# Side-chain substitutions in a minibinder against a bacterial aldoketomutase

Target aldoketomutase: MKILHAMIRVKDIEKSMKFYCELLGLHKTHEIKGEDYTLHFLGDGVGSFEIELTENFETPQNGYENGNAFGHFAFETEDMDEFDKKFKAFGGEYLYEPYIMEEAKSKIAFIKDPDGNEIEIIQPL

Starting minibinder, 64 residues: GRVERYEELARKAQEAETAEEALRYYGRLVELVRRAQPVGEEKKYARSLVKQAQKRVKELRRQQ

Here is the predicted structure of the unmutated complex.
Amino acid sequence: MKILHAMIRVKDIEKSMKFYCELLGLHKTHEIKGEDYTLHFLGDGVGSFEIELTENFETPQNGYENGNAFGHFAFETEDMDEFDKKFKAFGGEYLYEPYIMEEAKSKIAFIKDPDGNEIEIIQPL
Amino acid sequence: GRVERYEELARKAQEAETAEEALRYYGRLVELVRRAQPVGEEKKYARSLVKQAQKRVKELRRQQ
């Protein structure tokens, strides 16, 4: 078995594309269009795993409910200080500002995407 | 219990004499709270302690 992708629903595809592509550096690989939806697939250009953004043409006015069981996606950065500068210029606010997780030998920060999904940023040390 | 663990880590961050020490306890507190996934009043309290620890880190950084 091979892991292909994970899917999230997005309220505002333009904001999500800026977040995942401009801030996090992902690239659109393809899309699938239906009558009342578009599926957008984003990759990192290195691995085969993708994030699927589901854009429903009719979206809940208050957005989607994420529940409490799914945790987060994680992204690697080579330099947390460079990410911090980029994130602040993007106008973002941290959920948890950068810290060191000794057990993981990593610098870690947490942010949220436009739909409130938690995103972990990891710099291996 | 779990709440006493939050309080201990937050207190150690407050008592830290360097930004590096405070950051260590802040990080351990964040990991504990994130894994615990507290709800209701416990969540509000845990978040307040995390913010207090982060504020201490910033305070000590400004003194250096």

The target site combines strand residues Y99, M101, I108, F110, K112 and E118 with loop residues N68, H72 and L95 to P98, and the helical E103. The binder faces it with helices 2 and 3 and the loop between them. All structures and binding outcomes here come from computation, not measurement.

Each variant is built on, and compared with, the running best, which is initially the starting design.

## G27K + E31K

Problem: In binder helix 2, G27 grazes target Y99 and I100, while E31 hydrogen-bonds to Y99 and rests against Y99 and M101. What do two lysines do?

Solution: Predicted affinity is far lower, and no reliable binding pose emerges. Crowding at 27 or loss of the glutamate's contacts could be responsible.

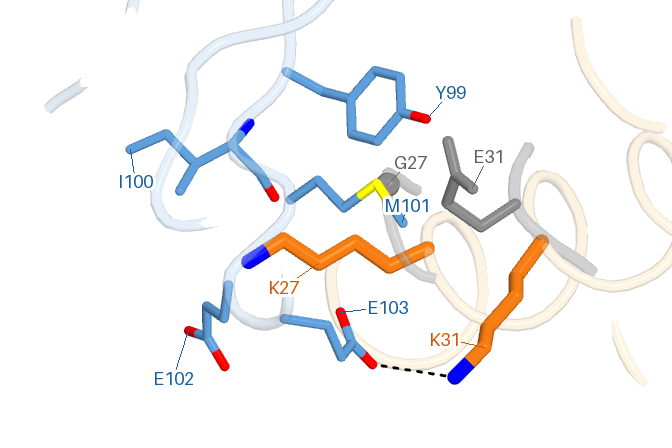
E31K + G27K near target Y99, I100 and M101, with old side chains gray, new ones orange and target residues blue. Dashes in these pictures mark polar contacts in a single prediction; the description keeps to bonds found in a majority of the models.

## G27L

Problem: Binder G27 lies just within reach of target Y99 and I100. How does leucine fare there?

Solution: The variant is predicted to bind much more weakly, with no dependable placement. The helix probably passes too close to the target to admit a large side chain.

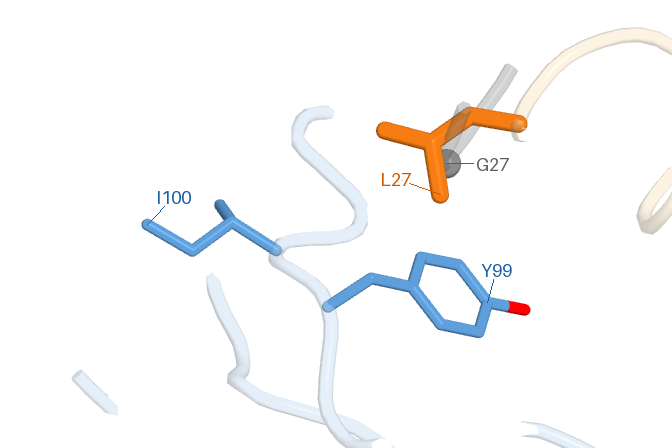
G27L beside target Y99 and I100.

## V30Y + K58S

Problem: Binder V30, in helix 2, touches target Y96 and Y99; K58, in helix 3, forms a salt bridge with target E97. What follows from tyrosine and serine?

Solution: The predicted effect is strongly negative, and the pose becomes uncertain. A third ring may not fit between the target tyrosines, though the substitution at 58 also removes a charge.

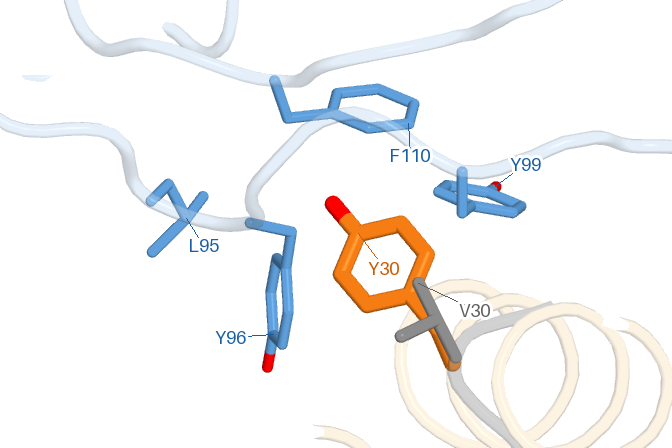
V30Y among target L95, Y96, Y99 and F110.

## E31T + R34W

Problem: Binder E31 contacts target Y99 and M101, and R34, a turn along helix 2, leans on target F110. How do threonine and tryptophan compare?

Solution: Predicted affinity is about unchanged, so the starting design stays. T31 keeps the Y99 hydrogen bond and M101 contact. W34 meets target H72, M101 and F110 and hydrogen-bonds to Y99. Binder Q37 and V39 also reach target N68, and binder R47 pairs with target E118. More contacts need not mean tighter predicted binding.

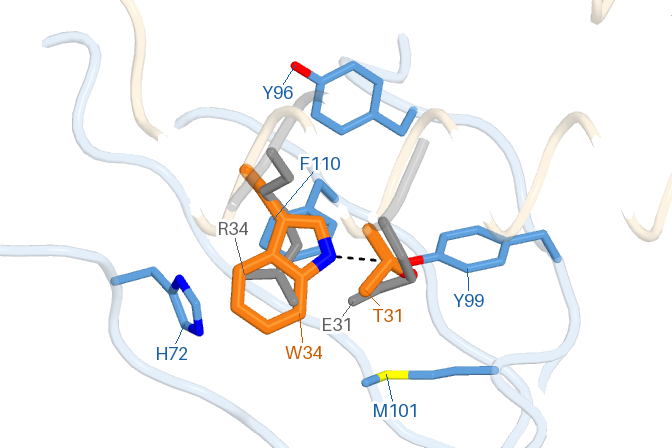
R34W + E31T with target H72, Y96, Y99, M101 and F110.

## R34I

Problem: Binder R34 lies against target F110. What if it becomes isoleucine?

Solution: Predicted affinity is higher, and this becomes the running best. I34 touches target Y96 as well as F110. A compact hydrocarbon probably suits these aromatic rings better than a long, charged chain.

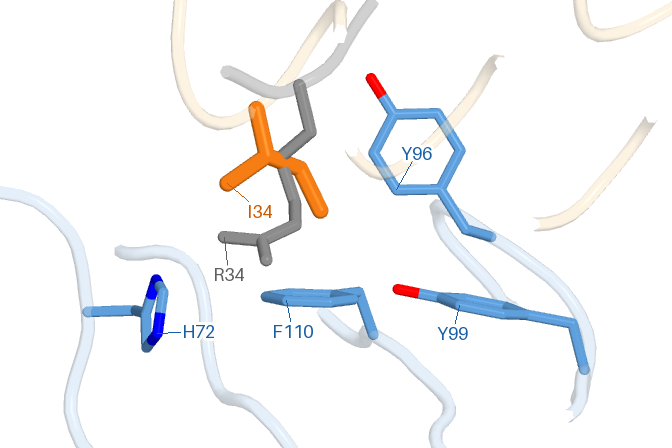
R34I with target H72, Y96, Y99 and F110.

## L23Q + R35K

Problem: In helix 2, binder L23 sits against target Y99, and R35 skims target H72. What do glutamine and lysine change?

Solution: The pair is expected to reduce affinity. Q23 still meets Y99, while K35 has no lasting target contact. A polar amide may cover the ring less favorably than leucine, but neither substitution is tested alone.

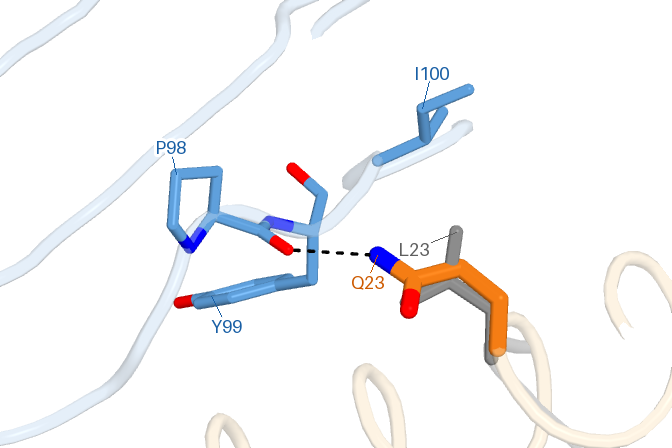
L23Q near target P98, Y99 and I100.

## E31A + Q37L

Problem: Binder E31 hydrogen-bonds to target Y99, and loop residue Q37 brushes target N68. What happens with alanine and leucine?

Solution: Predicted binding is much weaker, with no trustworthy model of the complex. Alanine cannot supply the side-chain hydrogen bond, a plausible cause, although leucine in the loop may contribute.

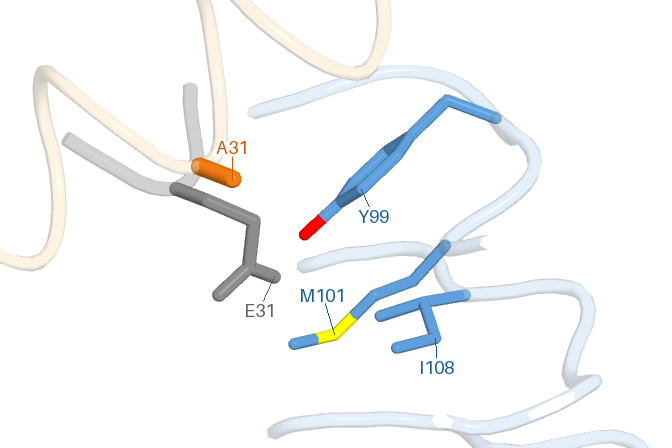
E31A beside target Y99, M101 and I108.

## E31D

Problem: Binder E31 engages target Y99 and M101. How does the shorter aspartate perform?

Solution: It is predicted to be harmful. D31 keeps those contacts, including the hydrogen bond, but its carboxylate lies near target E103. Repulsion between the negative charges is a likely cost.

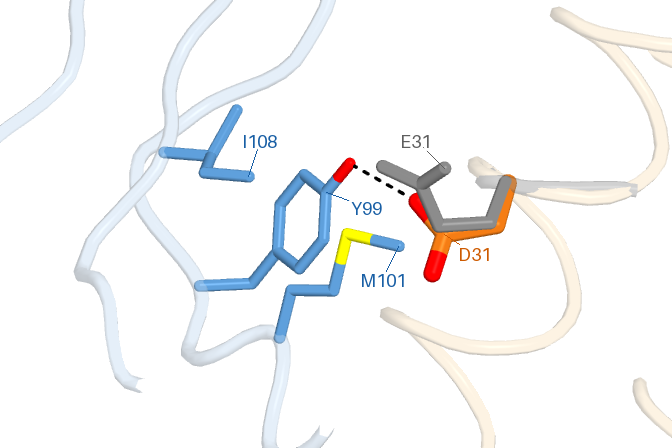
E31D with target Y99, M101 and I108.

## R28G

Problem: In the running best, binder R28 of helix 2 forms a salt bridge with target E102. What does glycine do?

Solution: The substitution is predicted to be harmless, without displacing the running best. G28 makes no consistent target contact, suggesting that the bridge contributes little, as is common for charge pairs exposed to water.

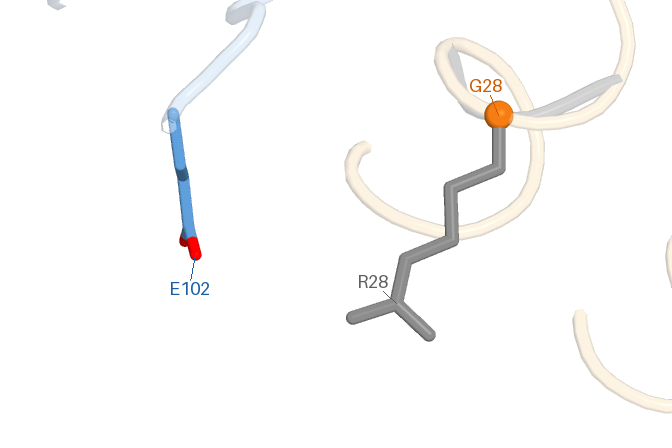
R28G near target E102.

## Q37A

Problem: Binder Q37, in the loop, only glances off target N68. What is the effect of alanine?

Solution: The variant is predicted to bind more tightly and becomes the running best. The A37 backbone hydrogen-bonds to N68, and binder V39 settles against the same residue. The smaller side chain probably lets the loop approach more closely.

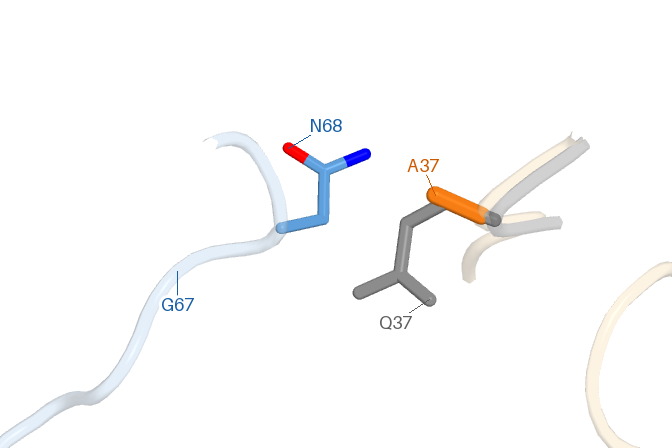
Q37A beside target G67 and N68.

## R24Y + Q54F

Problem: Binder R24, in helix 2, now scarcely reaches target E102. Q54, in helix 3, touches and hydrogen-bonds to target E97. How do two aromatic residues fare?

Solution: Together they are expected to enhance affinity, and both are carried forward. Y24 has no persistent target contact, while F54 lies against E97. Binder Y26 gains packing on E97 and binder R28 pairs with target E103, while the bridge from binder K58 to E97 disappears. Covering E97's hydrocarbon portion may help, but the credit cannot be divided.

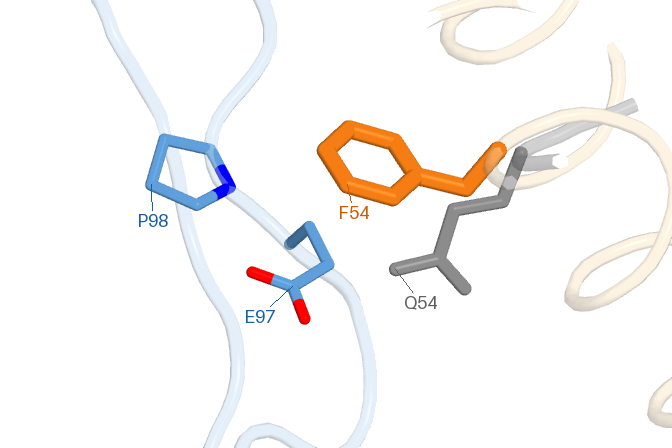
Q54F with target E97 and P98.

## F54I

Problem: Binder F54 rests on target E97. What changes with isoleucine?

Solution: The predicted effect is neutral, and F54 stays. I54 also touches E97, and binder K58 regains its salt bridge. An aromatic ring seems unnecessary here.

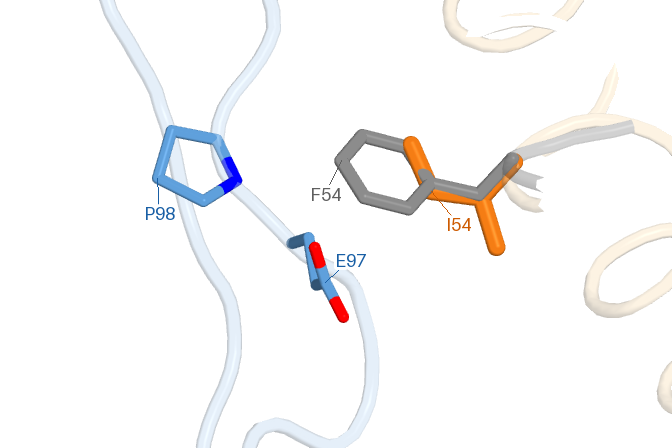
F54I beside target E97 and P98.

## I34Y

Problem: Binder I34 nestles against target Y96 and F110. How does tyrosine compare?

Solution: Predicted affinity is lower. Y34 keeps both neighbors, adds target H72 and hydrogen-bonds to H72 and E118, while binder V30 reaches F110. However, binder V39 leaves target N68, and binder R47 loses its hydrogen bond to Y96. The ring may gain its contacts by displacing others.

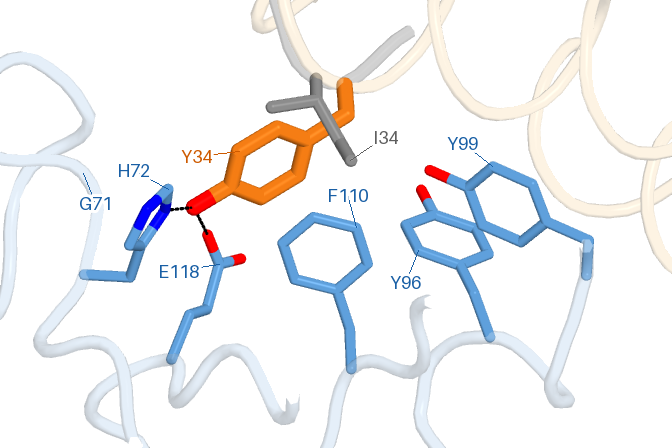
I34Y among target H72, Y96, F110 and E118.

## Y26E + F54K

Problem: Binder Y26, in helix 2, hydrogen-bonds to the target E97 backbone and lies against E97 and Y99. Binder F54 also touches E97. What do two charged replacements do?

Solution: They are expected to reduce affinity sharply. E26 hardly reaches Y99, while K54 touches E97 and hydrogen-bonds to the target P98 backbone. Binder L23 slips from Y99 to I100, and binder R47 loses its bond to Y96. Losing the tyrosine probably unsettles the interface, though K54 may share the blame.

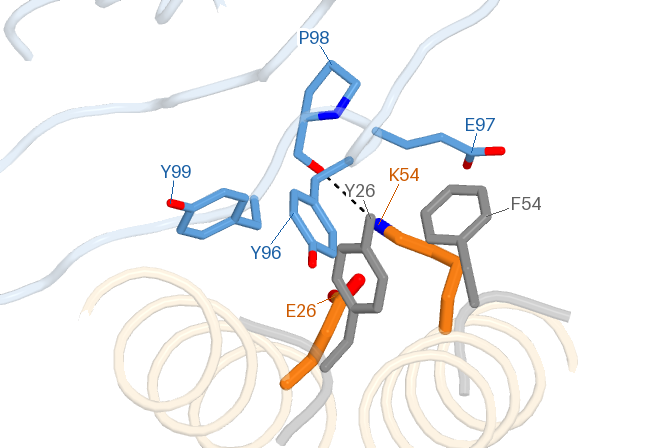
Y26E + F54K with target Y96, E97, P98 and Y99.

## Y26W

Problem: Binder Y26 combines ring packing with a hydrogen bond to the target E97 backbone. What does tryptophan offer?

Solution: Predicted affinity falls steeply. W26 touches target Y96, E97 and Y99, but the hydrogen bond is gone. Both replacements at 26 lack it, suggesting that the precisely placed hydroxyl matters.

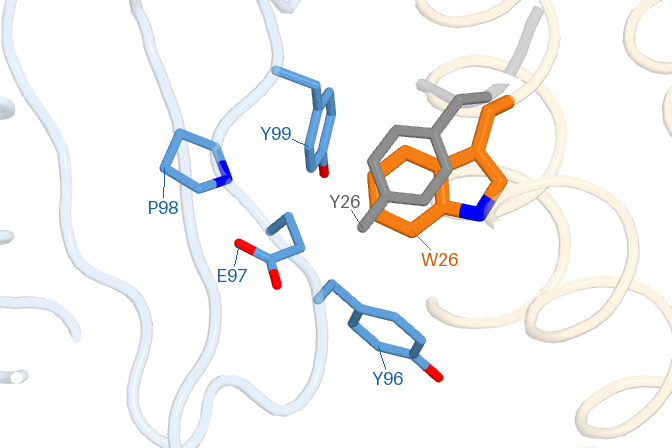
Y26W against target Y96, E97 and Y99.

## F54W

Problem: Binder F54 covers target E97. What does a larger ring system do?

Solution: Predicted binding is much the same, so F54 remains. W54 keeps the E97 contact. This position appears to accept hydrophobic side chains of quite different sizes.

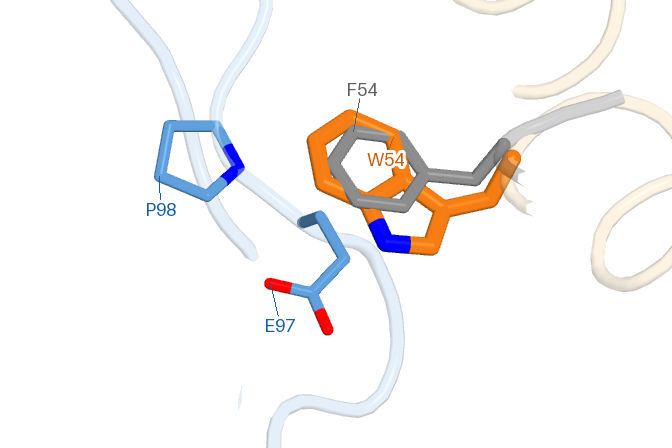
F54W near target E97 and P98.

## V30R

Problem: Binder V30 sits against target Y96 and Y99. How does arginine fare?

Solution: The variant is predicted to bind far more weakly. R30 keeps both contacts and hydrogen-bonds to the backbones of target E97 and I108. Yet binder Y26 loses its hold on E97, and binder E31 no longer packs against Y99. As may happen with tyrosine at 30, excess bulk probably disrupts the fit.

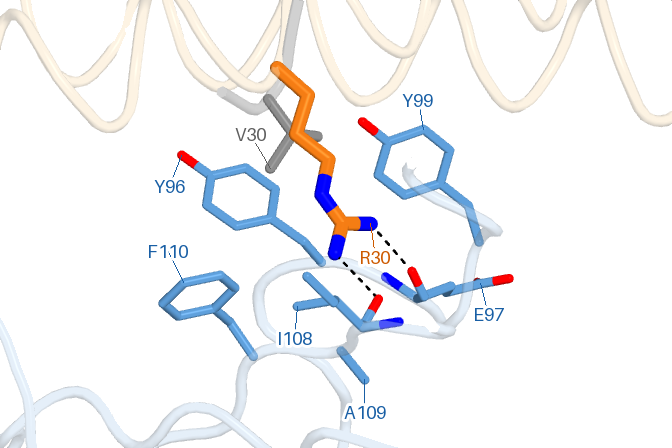
V30R among target Y96, E97, Y99, I108 and F110.

## R28Y + E31Y

Problem: Binder R28 now pairs with target E103, and E31 engages target Y99 and M101. What follows from two tyrosines?

Solution: The predicted effect is negative. Y28 has no stable target contact, and Y31 retains only M101. Since R28 was dispensable earlier, losing the Y99 contacts is the likelier cause, although R28 then had a different partner.

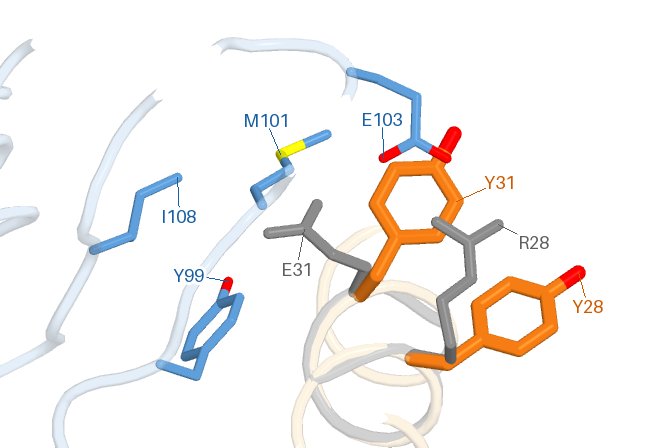
E31Y + R28Y with target Y99, M101, E103 and I108.

## V39E

Problem: Binder loop residue V39 rests against target N68. What does glutamate do?

Solution: It is predicted to be harmful. E39 makes only marginal contact with N68, and binder A37 loses its backbone hydrogen bond. The charged side chain may favor water and draw the loop away.

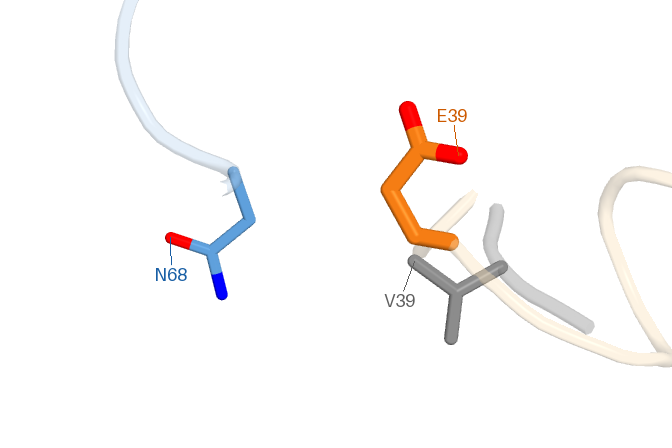
V39E beside target N68.

## The final design

The best design overall carries R24Y + R34I + Q37A + Q54F. Its predicted affinity is far higher than the starting design's, and its interface is modelled with confidence.

Final sequence: GRVERYEELARKAQEAETAEEALYYYGRLVELVIRAAPVGEEKKYARSLVKQAFKRVKELRRQQ

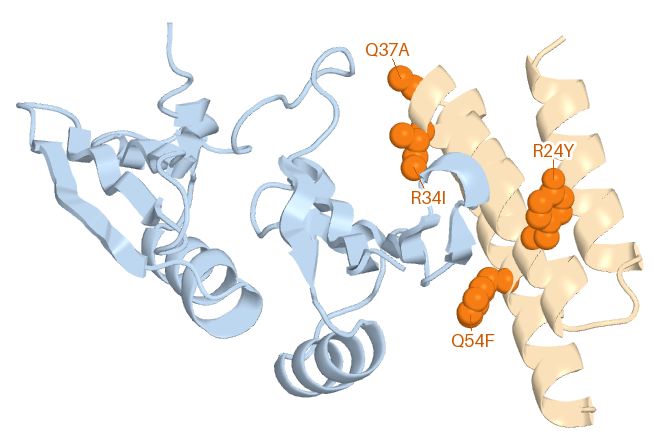
The final complex, with the target pale blue, the binder pale orange and side chains that differ from the start as orange spheres.

## What this target wants

The predictions favor a close fit of binder helix 2 against target Y96, Y99 and F110. That means glycine at 27, compact hydrophobic residues at 30 and 34, and probably leucine at 23. Binder Y26 supplies both a ring and a hydrogen bond to the target E97 backbone. At 31 they favor glutamate bonded to target Y99; threonine keeps that bond and is tolerated alongside W34.

In the binder loop, small A37 and nonpolar V39 are favored beside target N68. In helix 3, phenylalanine, isoleucine and tryptophan at 54 serve similarly against target E97. Binder V50 touches target Y96, and R47 bonds to target Y96 and E118 despite the nearby positive charge of K112, but neither position is varied.

The predictions argue against bulk at 27 or 30, replacing Y26, aspartate at 31, tyrosine at 34 and glutamate at 39. Salt bridges from 28 and 58 appear to matter less, and new hydrogen bonds seem a poor trade when they disturb existing packing.